The surface this antibody covers is a short helix and its neighbouring loops, where aromatic and aliphatic side chains lie beside a few basic ones. It belongs to a Rieske (2Fe-2S) protein from Actinomycetes, possibly a single domain of it.

Target sequence: MAGRVRIGSVADFADGELHTVDAAGTSVVVGLSGDSLCAARNRCPHLGLSLTKGPGGLRYSEGQVVCPWHNSRFDLESGENLDWAPGFAGRDMPRWSRKMIALGRKPSPLTTYAVTIEGEDVYVDL

Starting antibody Fv: VH: QVQLVQSGAEVKKPGASVKVSCKASGYTFTDSDIHWVRQAPGQGLEWVGWIFIEDGETFYAQKFRGRVTMTRDTSISTAYMELSRLRSDDTAVYYCARDPVGYDEDEDLDFPWGRGTLVTVSS VL: QAVLTQPPSVSGAPGQRVTISCTGSSSNIGAGAYVHWYQQLPGTAPKLLIYENNKRPSGVPDRFSGSKSGTSASLAITGLQAEDEADYYCQSFDFILDSLVFGGGTQLTVL

Structure prediction before any mutation:
Amino acid sequence: MAGRVRIGSVADFADGELHTVDAAGTSVVVGLSGDSLCAARNRCPHLGLSLTKGPGGLRYSEGQVVCPWHNSRFDLESGENLDWAPGFAGRDMPRWSRKMIALGRKPSPLTTYAVTIEGEDVYVDL
Amino acid sequence: QVQLVQSGAEVKKPGASVKVSCKASGYTFTDSDIHWVRQAPGQGLEWVGWIFIEDGETFYAQKFRGRVTMTRDTSISTAYMELSRLRSDDTAVYYCARDPVGYDEDEDLDFPWGRGTLVTVSS
Amino acid sequence: QAVLTQPPSVSGAPGQRVTISCTGSSSNIGAGAYVHWYQQLPGTAPKLLIYENNKRPSGVPDRFSGSKSGTSASLAITGLQAEDEADYYCQSFDFILDSLVFGGGTQLTVL
């Protein structure tokens, strides 16, 4: 088992919100998607910016996280990109300008981590 | 060797149009997009617009929207910029440039600018 | 003025190190936009010197380097040579203006 790290207890993540934890020096976001606890690197694949700190604010609902910078939307469980760089700071831009906002980056998924629960303890596999 | 060869200098009167060409060689034309940038005498660089070569989609600086048209002909590896309703403050050297984004440093690629096309607008 | 702010001029002696700053904002460099650097020798077209913050195209020696931090970027030139005397421009993208933006340029003098 390569890089398995304890990130907290089940109770720490039960509130339906997206949480940021440090997992052995890696910033990780953790949240519920349905009944599953899911984890991903706290890094938007567009330009490498935080998924949780930016001018559009933290947006997480229905297991989906929206990047606060350029509004890319991702499924937390699978990492799948659902919408790519549609705007800036929580406001979507006209379709013609979205190609420029992408800055040559193609749609890419989040880096996800497997989550293991043993008793009350929550682990991520890095 | 990567090259962008531009059409020659133009002298125009106010109200006319100009079309500048930029012929690419030394790389696959559809692999990179083209920017147009101008420089008025004694001034800095000013972005005019961007054309995505594969599909022909364009994006213009707000200042030029309605007066500029960028096109390309992939069969002859040539990009074009046309500027209409010329004014004396459009006098500048117009450059085409290959966009370098998305290429790794270890690909050892070159991204030259064209040598520029002087457009002089005077009555 | 220019969206990206550069000092109007810098100077250095042969063999020395100089840096040229490029100050942007949270809507461009601070929002993750790339910084590119161009060298323009007198009477010539600009030449790409640094792209995507710190990458060098073919033929650019490693004494030229770029870095980016926060809302600002920097070009460093070590081992300064007489032929480095030129104008230097930074360039980025602004997500509010939806536009490529250039700095005002820095004139480097080698003394």

Antibody residues are labelled HC (heavy chain) or LC (light chain), and unlabelled residues belong to the target. Numbering runs sequentially along each chain, not by an antibody scheme. All the structures and effects described here are model predictions, untested by experiment.

The first mutant is LC I96→F, at a CDR-L3 isoleucine that rests against target F88. It is a poorer predicted binder than the starting design. No reliable pose emerges, so crowding by the larger ring is only a possible explanation.

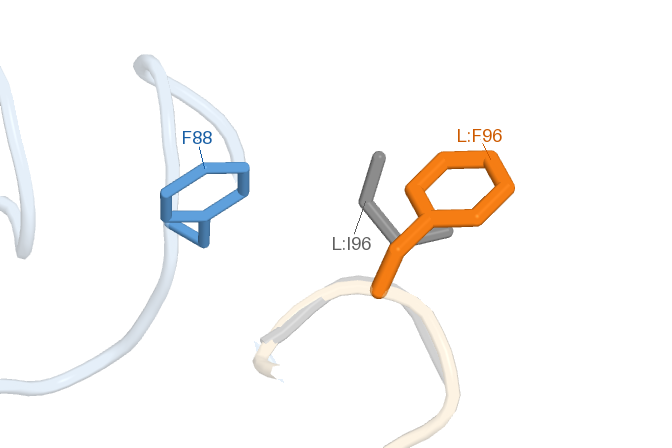
LC I96→F beside target F88, with the old side chain gray, the new one orange and the target blue. Each close-up shows one of several predicted models, with close polar atoms joined by dashes; the text follows the consensus of the predictions, so the two can differ.

LC A31→L + LC I96→D changes the same isoleucine along with a CDR-L1 alanine that lies against W69 and F88. The modelled interaction gets much weaker, and the binding geometry is uncertain. Extra bulk in a tight spot or a charge beside the F88 ring could be responsible.

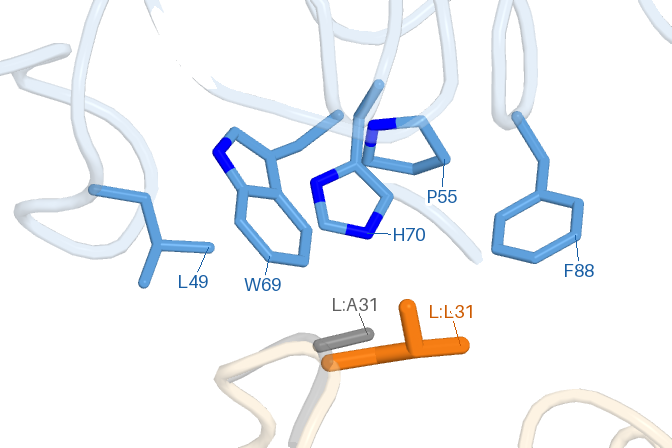
LC A31→L among target L49, P55, W69, H70 and F88.

In CDR-H2, HC F59→Q replaces a ring that spans W96, K99 and M100 on the target helix. This is expected to reduce affinity. The new contacts cannot be assigned with confidence, but a polar amide probably covers this greasy stretch less well.

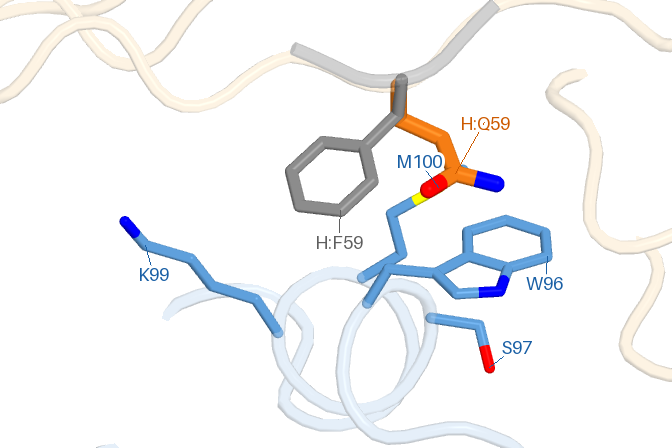
HC F59→Q, laid onto the earlier pose, with target W96, S97, K99 and M100.

LC Y34→F removes the hydroxyl from a CDR-L1 tyrosine that hydrogen-bonds to R105. The modelled interaction gets stronger, and this mutant becomes the running best. The phenyl ring sits against L47 and R105, suggesting that nonpolar contact is worth more here than a hydrogen bond that must compete with water.

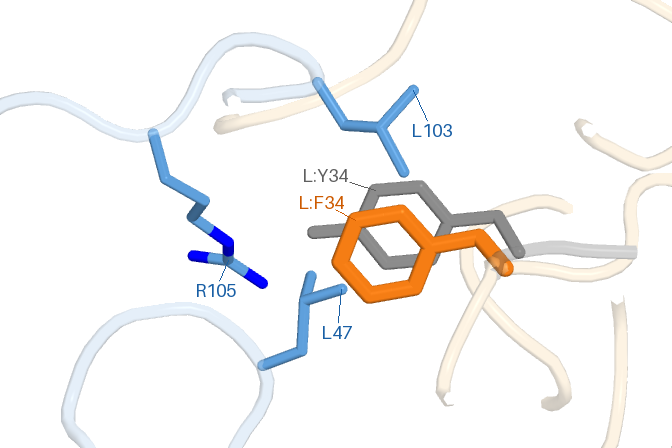
LC Y34→F with target L47, L103 and R105.

On that background, LC A33→K + LC F95→Y alters an alanine that grazes L47 and L103 and a ring nestled among H70, F88, I101 and L103. The result is a far poorer predicted binder with no dependable pose. Both mutations bring polar groups toward hydrophobic surface, and either could carry the cost.

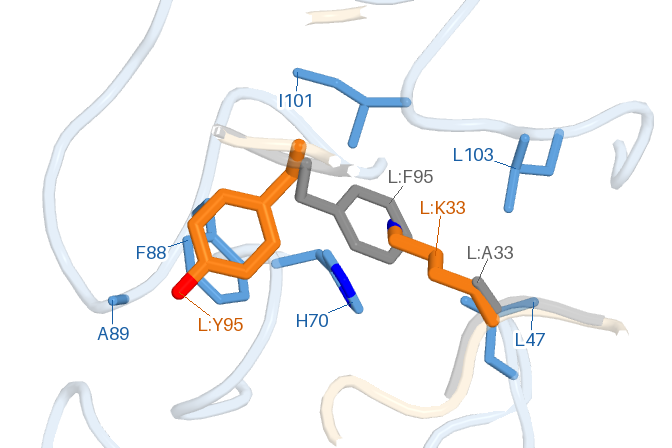
LC A33→K + LC F95→Y, laid onto the earlier pose, with target L47, H70, F88, I101 and L103.

HC F52→D puts an acid in place of a CDR-H2 ring that leans on K99. The mutation is expected to reduce affinity sharply, even though the aspartate forms a salt bridge to K99. HC D55 and HC E57 already pair with that lysine, so a third acid may add repulsion while giving up nonpolar cover for its hydrocarbon stem.

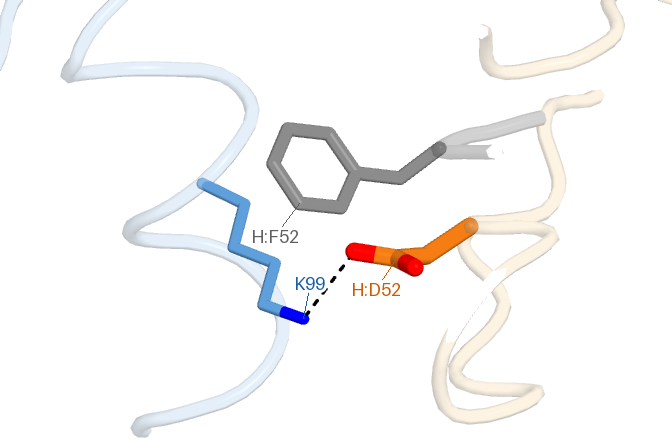
HC F52→D beside target K99.

Next, LC I96→F changes the isoleucine against F88 with LC F34 now in place. The modelled interaction gets much weaker than in the running best. The new ring hardly reaches F88, so it seems to fit less well than the branched isoleucine despite its greater size.

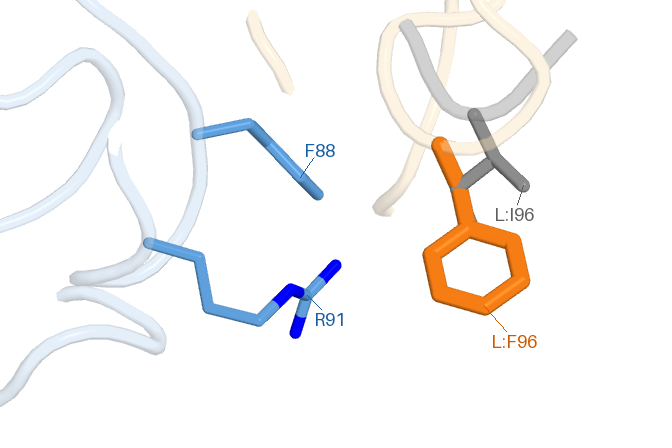
LC I96→F with target F88 and R91.

LC D98→P + LC L100→F changes two CDR-L3 residues, an aspartate lying against M100 and a leucine with no persistent target contact. The pair is expected to enhance affinity, and both are carried forward. The proline meets M93, W96 and M100, the phenylalanine reaches M100 and L103, and LC F93 gains contact with I101. Broader hydrophobic coverage is the likely benefit, though the two contributions cannot be separated.

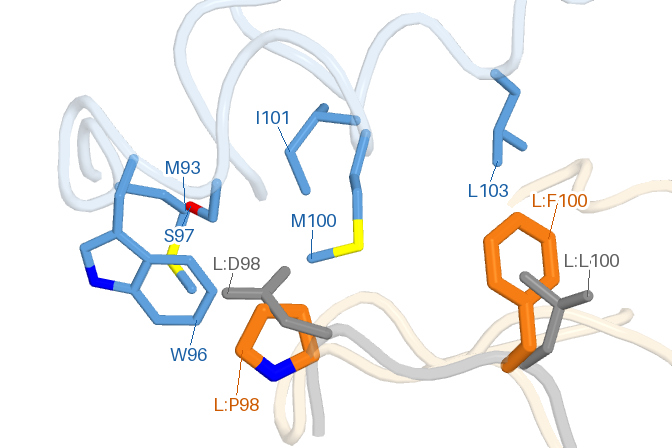
LC D98→P + LC L100→F with target M93, W96, M100, I101 and L103.

In LC G30→I + LC F95→I, the original glycine only brushes W69, while the phenylalanine contacts H70, F88, I101 and L103. This mutant is a poorer predicted binder. LC I30 still only brushes W69, and LC I95 keeps F88 and I101 but loses H70 and L103. Other light-chain contacts loosen, which apparently outweighs heavy-chain gains such as a salt bridge from HC E54 to K106.

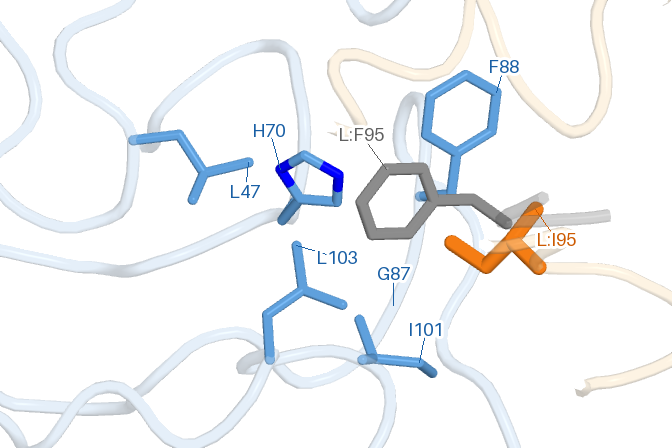
LC F95→I among target L47, H70, F88, I101 and L103.

HC V101→L lengthens a CDR-H3 side chain that scarcely reaches L103. The mutant is a better predicted binder and takes over as the running best. Leucine now settles against L103, although LC P98 loses M100. The extra carbon probably closes a small gap.

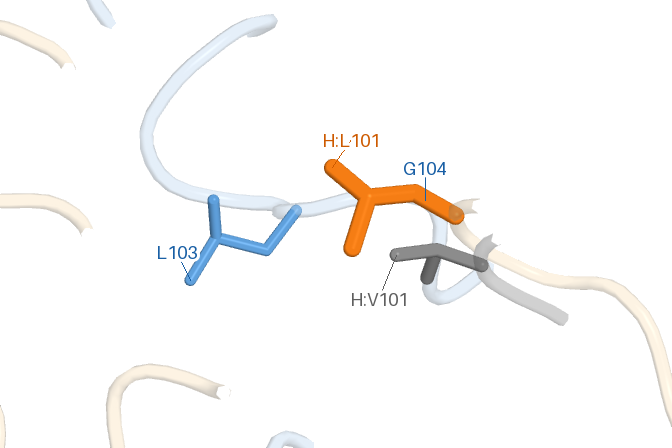
HC V101→L with target L103 and G104.

LC S27→K + LC F93→L replaces a serine at the fringe of F88 and a ring touching M100, I101 and L103. The modelled interaction gets far weaker. The lysine finds no lasting partner, and the leucine loses I101, while LC P98 regains M100. Poorer filling beside the helix is a plausible cause, but the lysine may contribute.

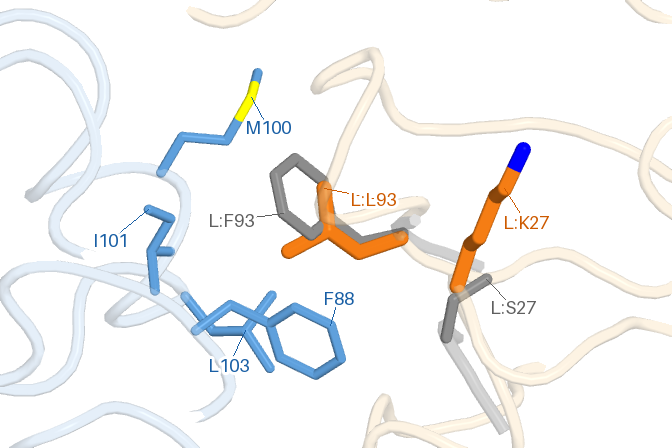
LC S27→K + LC F93→L with target F88, M100, I101 and L103.

HC F59→L + LC S27→I changes the ring over W96, K99 and M100, together with that same fringe serine. Predicted affinity stays about the same, and the running best is kept. Leucine holds W96 and M100, HC E57 adds packing against K99, and the isoleucine merely skims F88. Set beside the glutamine result, this suggests that HC position 59 needs hydrophobicity more than aromaticity.

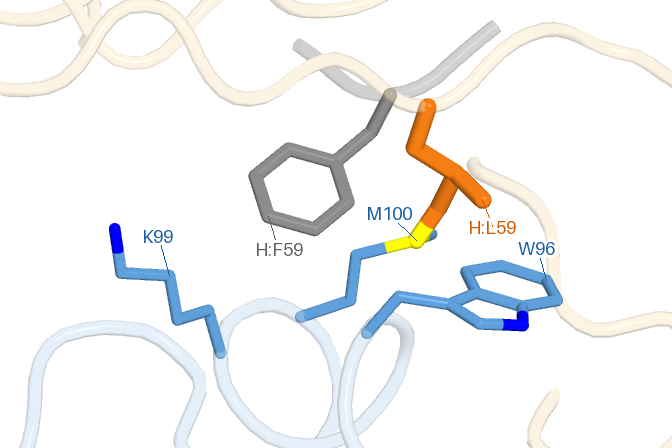
HC F59→L with target W96, K99 and M100.

LC F100→V shrinks a side chain that now rests on L103. This is expected to reduce affinity greatly. Valine makes no stable target contact, and the heavy chain rearranges: despite some new contacts, HC W50 loses M100, HC F59 loses W96 and HC L101 loses L103. The large ring may therefore brace its neighbours as well as touch the target.

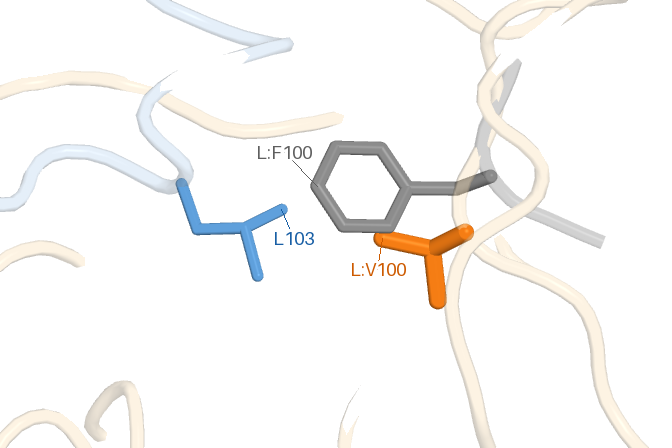
LC F100→V beside target L103.

HC F52→L + HC G102→Y alters the ring on K99 and a CDR-H3 glycine in glancing contact with G104. The modelled interaction is essentially unchanged, so neither mutation is retained. Leucine still lies along K99, and the tyrosine does not consistently engage the target. Given the aspartate result, nonpolar contact seems to be what matters at HC position 52.

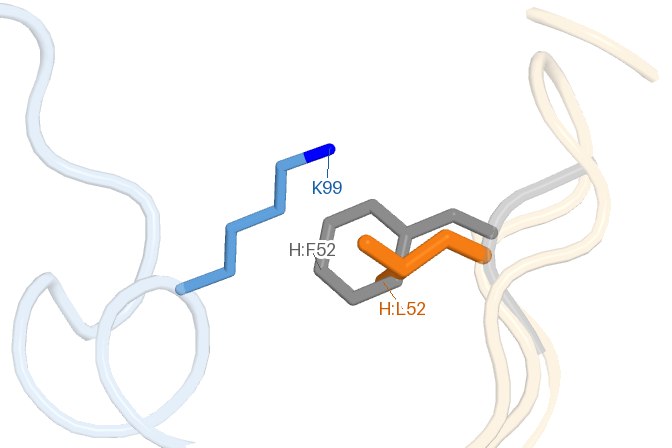
HC F52→L beside target K99.

HC L101→F enlarges the leucine that sits against L103. It gives a poorer predicted binder. The ring keeps that contact and CDR-H2 gains others at L103 and G104, but HC F59 loses W96, LC A31 loses W69 and LC F95 loses L103. Where valine seems too short, phenylalanine seems bulky enough to shift the whole fit.

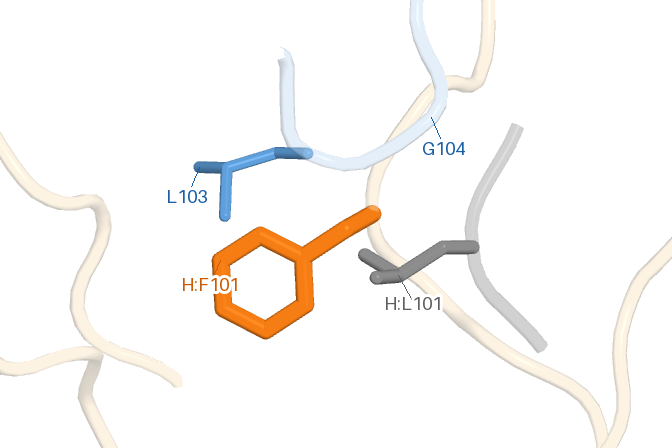
HC L101→F with target L103 and G104.

HC F59→W + LC A31→W replaces the ring over W96, K99 and M100, and the alanine that touches W69 and F88 and makes a backbone hydrogen bond to H70. The modelled interaction gets much weaker. HC W59 trades K99 for S97, while LC W31 keeps H70 and F88 but loses W69. Several CDR-L3 contacts also disappear, suggesting that one or both indoles are too large.

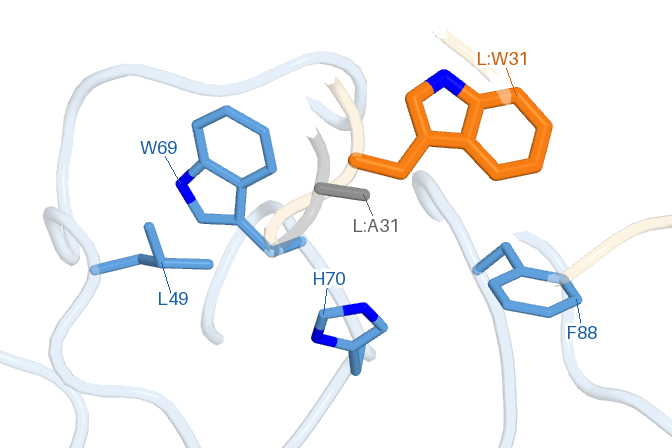
LC A31→W among target L49, W69, H70 and F88.

The best design overall carries HC V101→L + LC Y34→F + LC D98→P + LC L100→F. It is a far better predicted binder than the starting antibody, and its interface is modelled with confidence.

Final sequence: VH: QVQLVQSGAEVKKPGASVKVSCKASGYTFTDSDIHWVRQAPGQGLEWVGWIFIEDGETFYAQKFRGRVTMTRDTSISTAYMELSRLRSDDTAVYYCARDPLGYDEDEDLDFPWGRGTLVTVSS VL: QAVLTQPPSVSGAPGQRVTISCTGSSSNIGAGAFVHWYQQLPGTAPKLLIYENNKRPSGVPDRFSGSKSGTSASLAITGLQAEDEADYYCQSFDFILPSFVFGGGTQLTVL

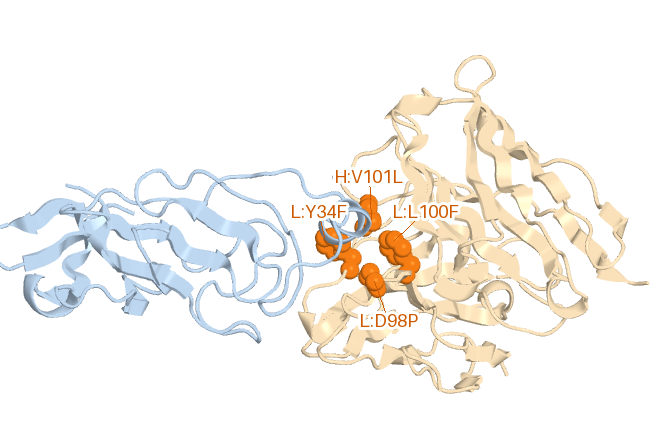
The final complex, with the target pale blue, the antibody pale orange and the side chains that differ from the start as orange spheres.

Against this target, the predictions favor closely fitted hydrophobic side chains around M100, I101, L103 and F88. Phenylalanines at LC 93, 95 and 100 form the core, and another at LC 34 covers L47 and L103. Leucine is the preferred size at HC 101, isoleucine suits LC 96, and proline at LC 98, introduced only as part of a pair, reaches M93. In CDR-H2, HC W50 covers M100, HC D55 and HC E57 pair with K99, and HC 52 and 59 appear to accept either phenylalanine or leucine.

The predictions argue against polar replacements at these nonpolar contacts, even when a salt bridge results, and against shrinking the CDR-L3 rings, most clearly at LC 100. They also disfavor phenylalanine at LC 96 or HC 101 and, on the evidence of double mutants alone, bulk in place of LC A31.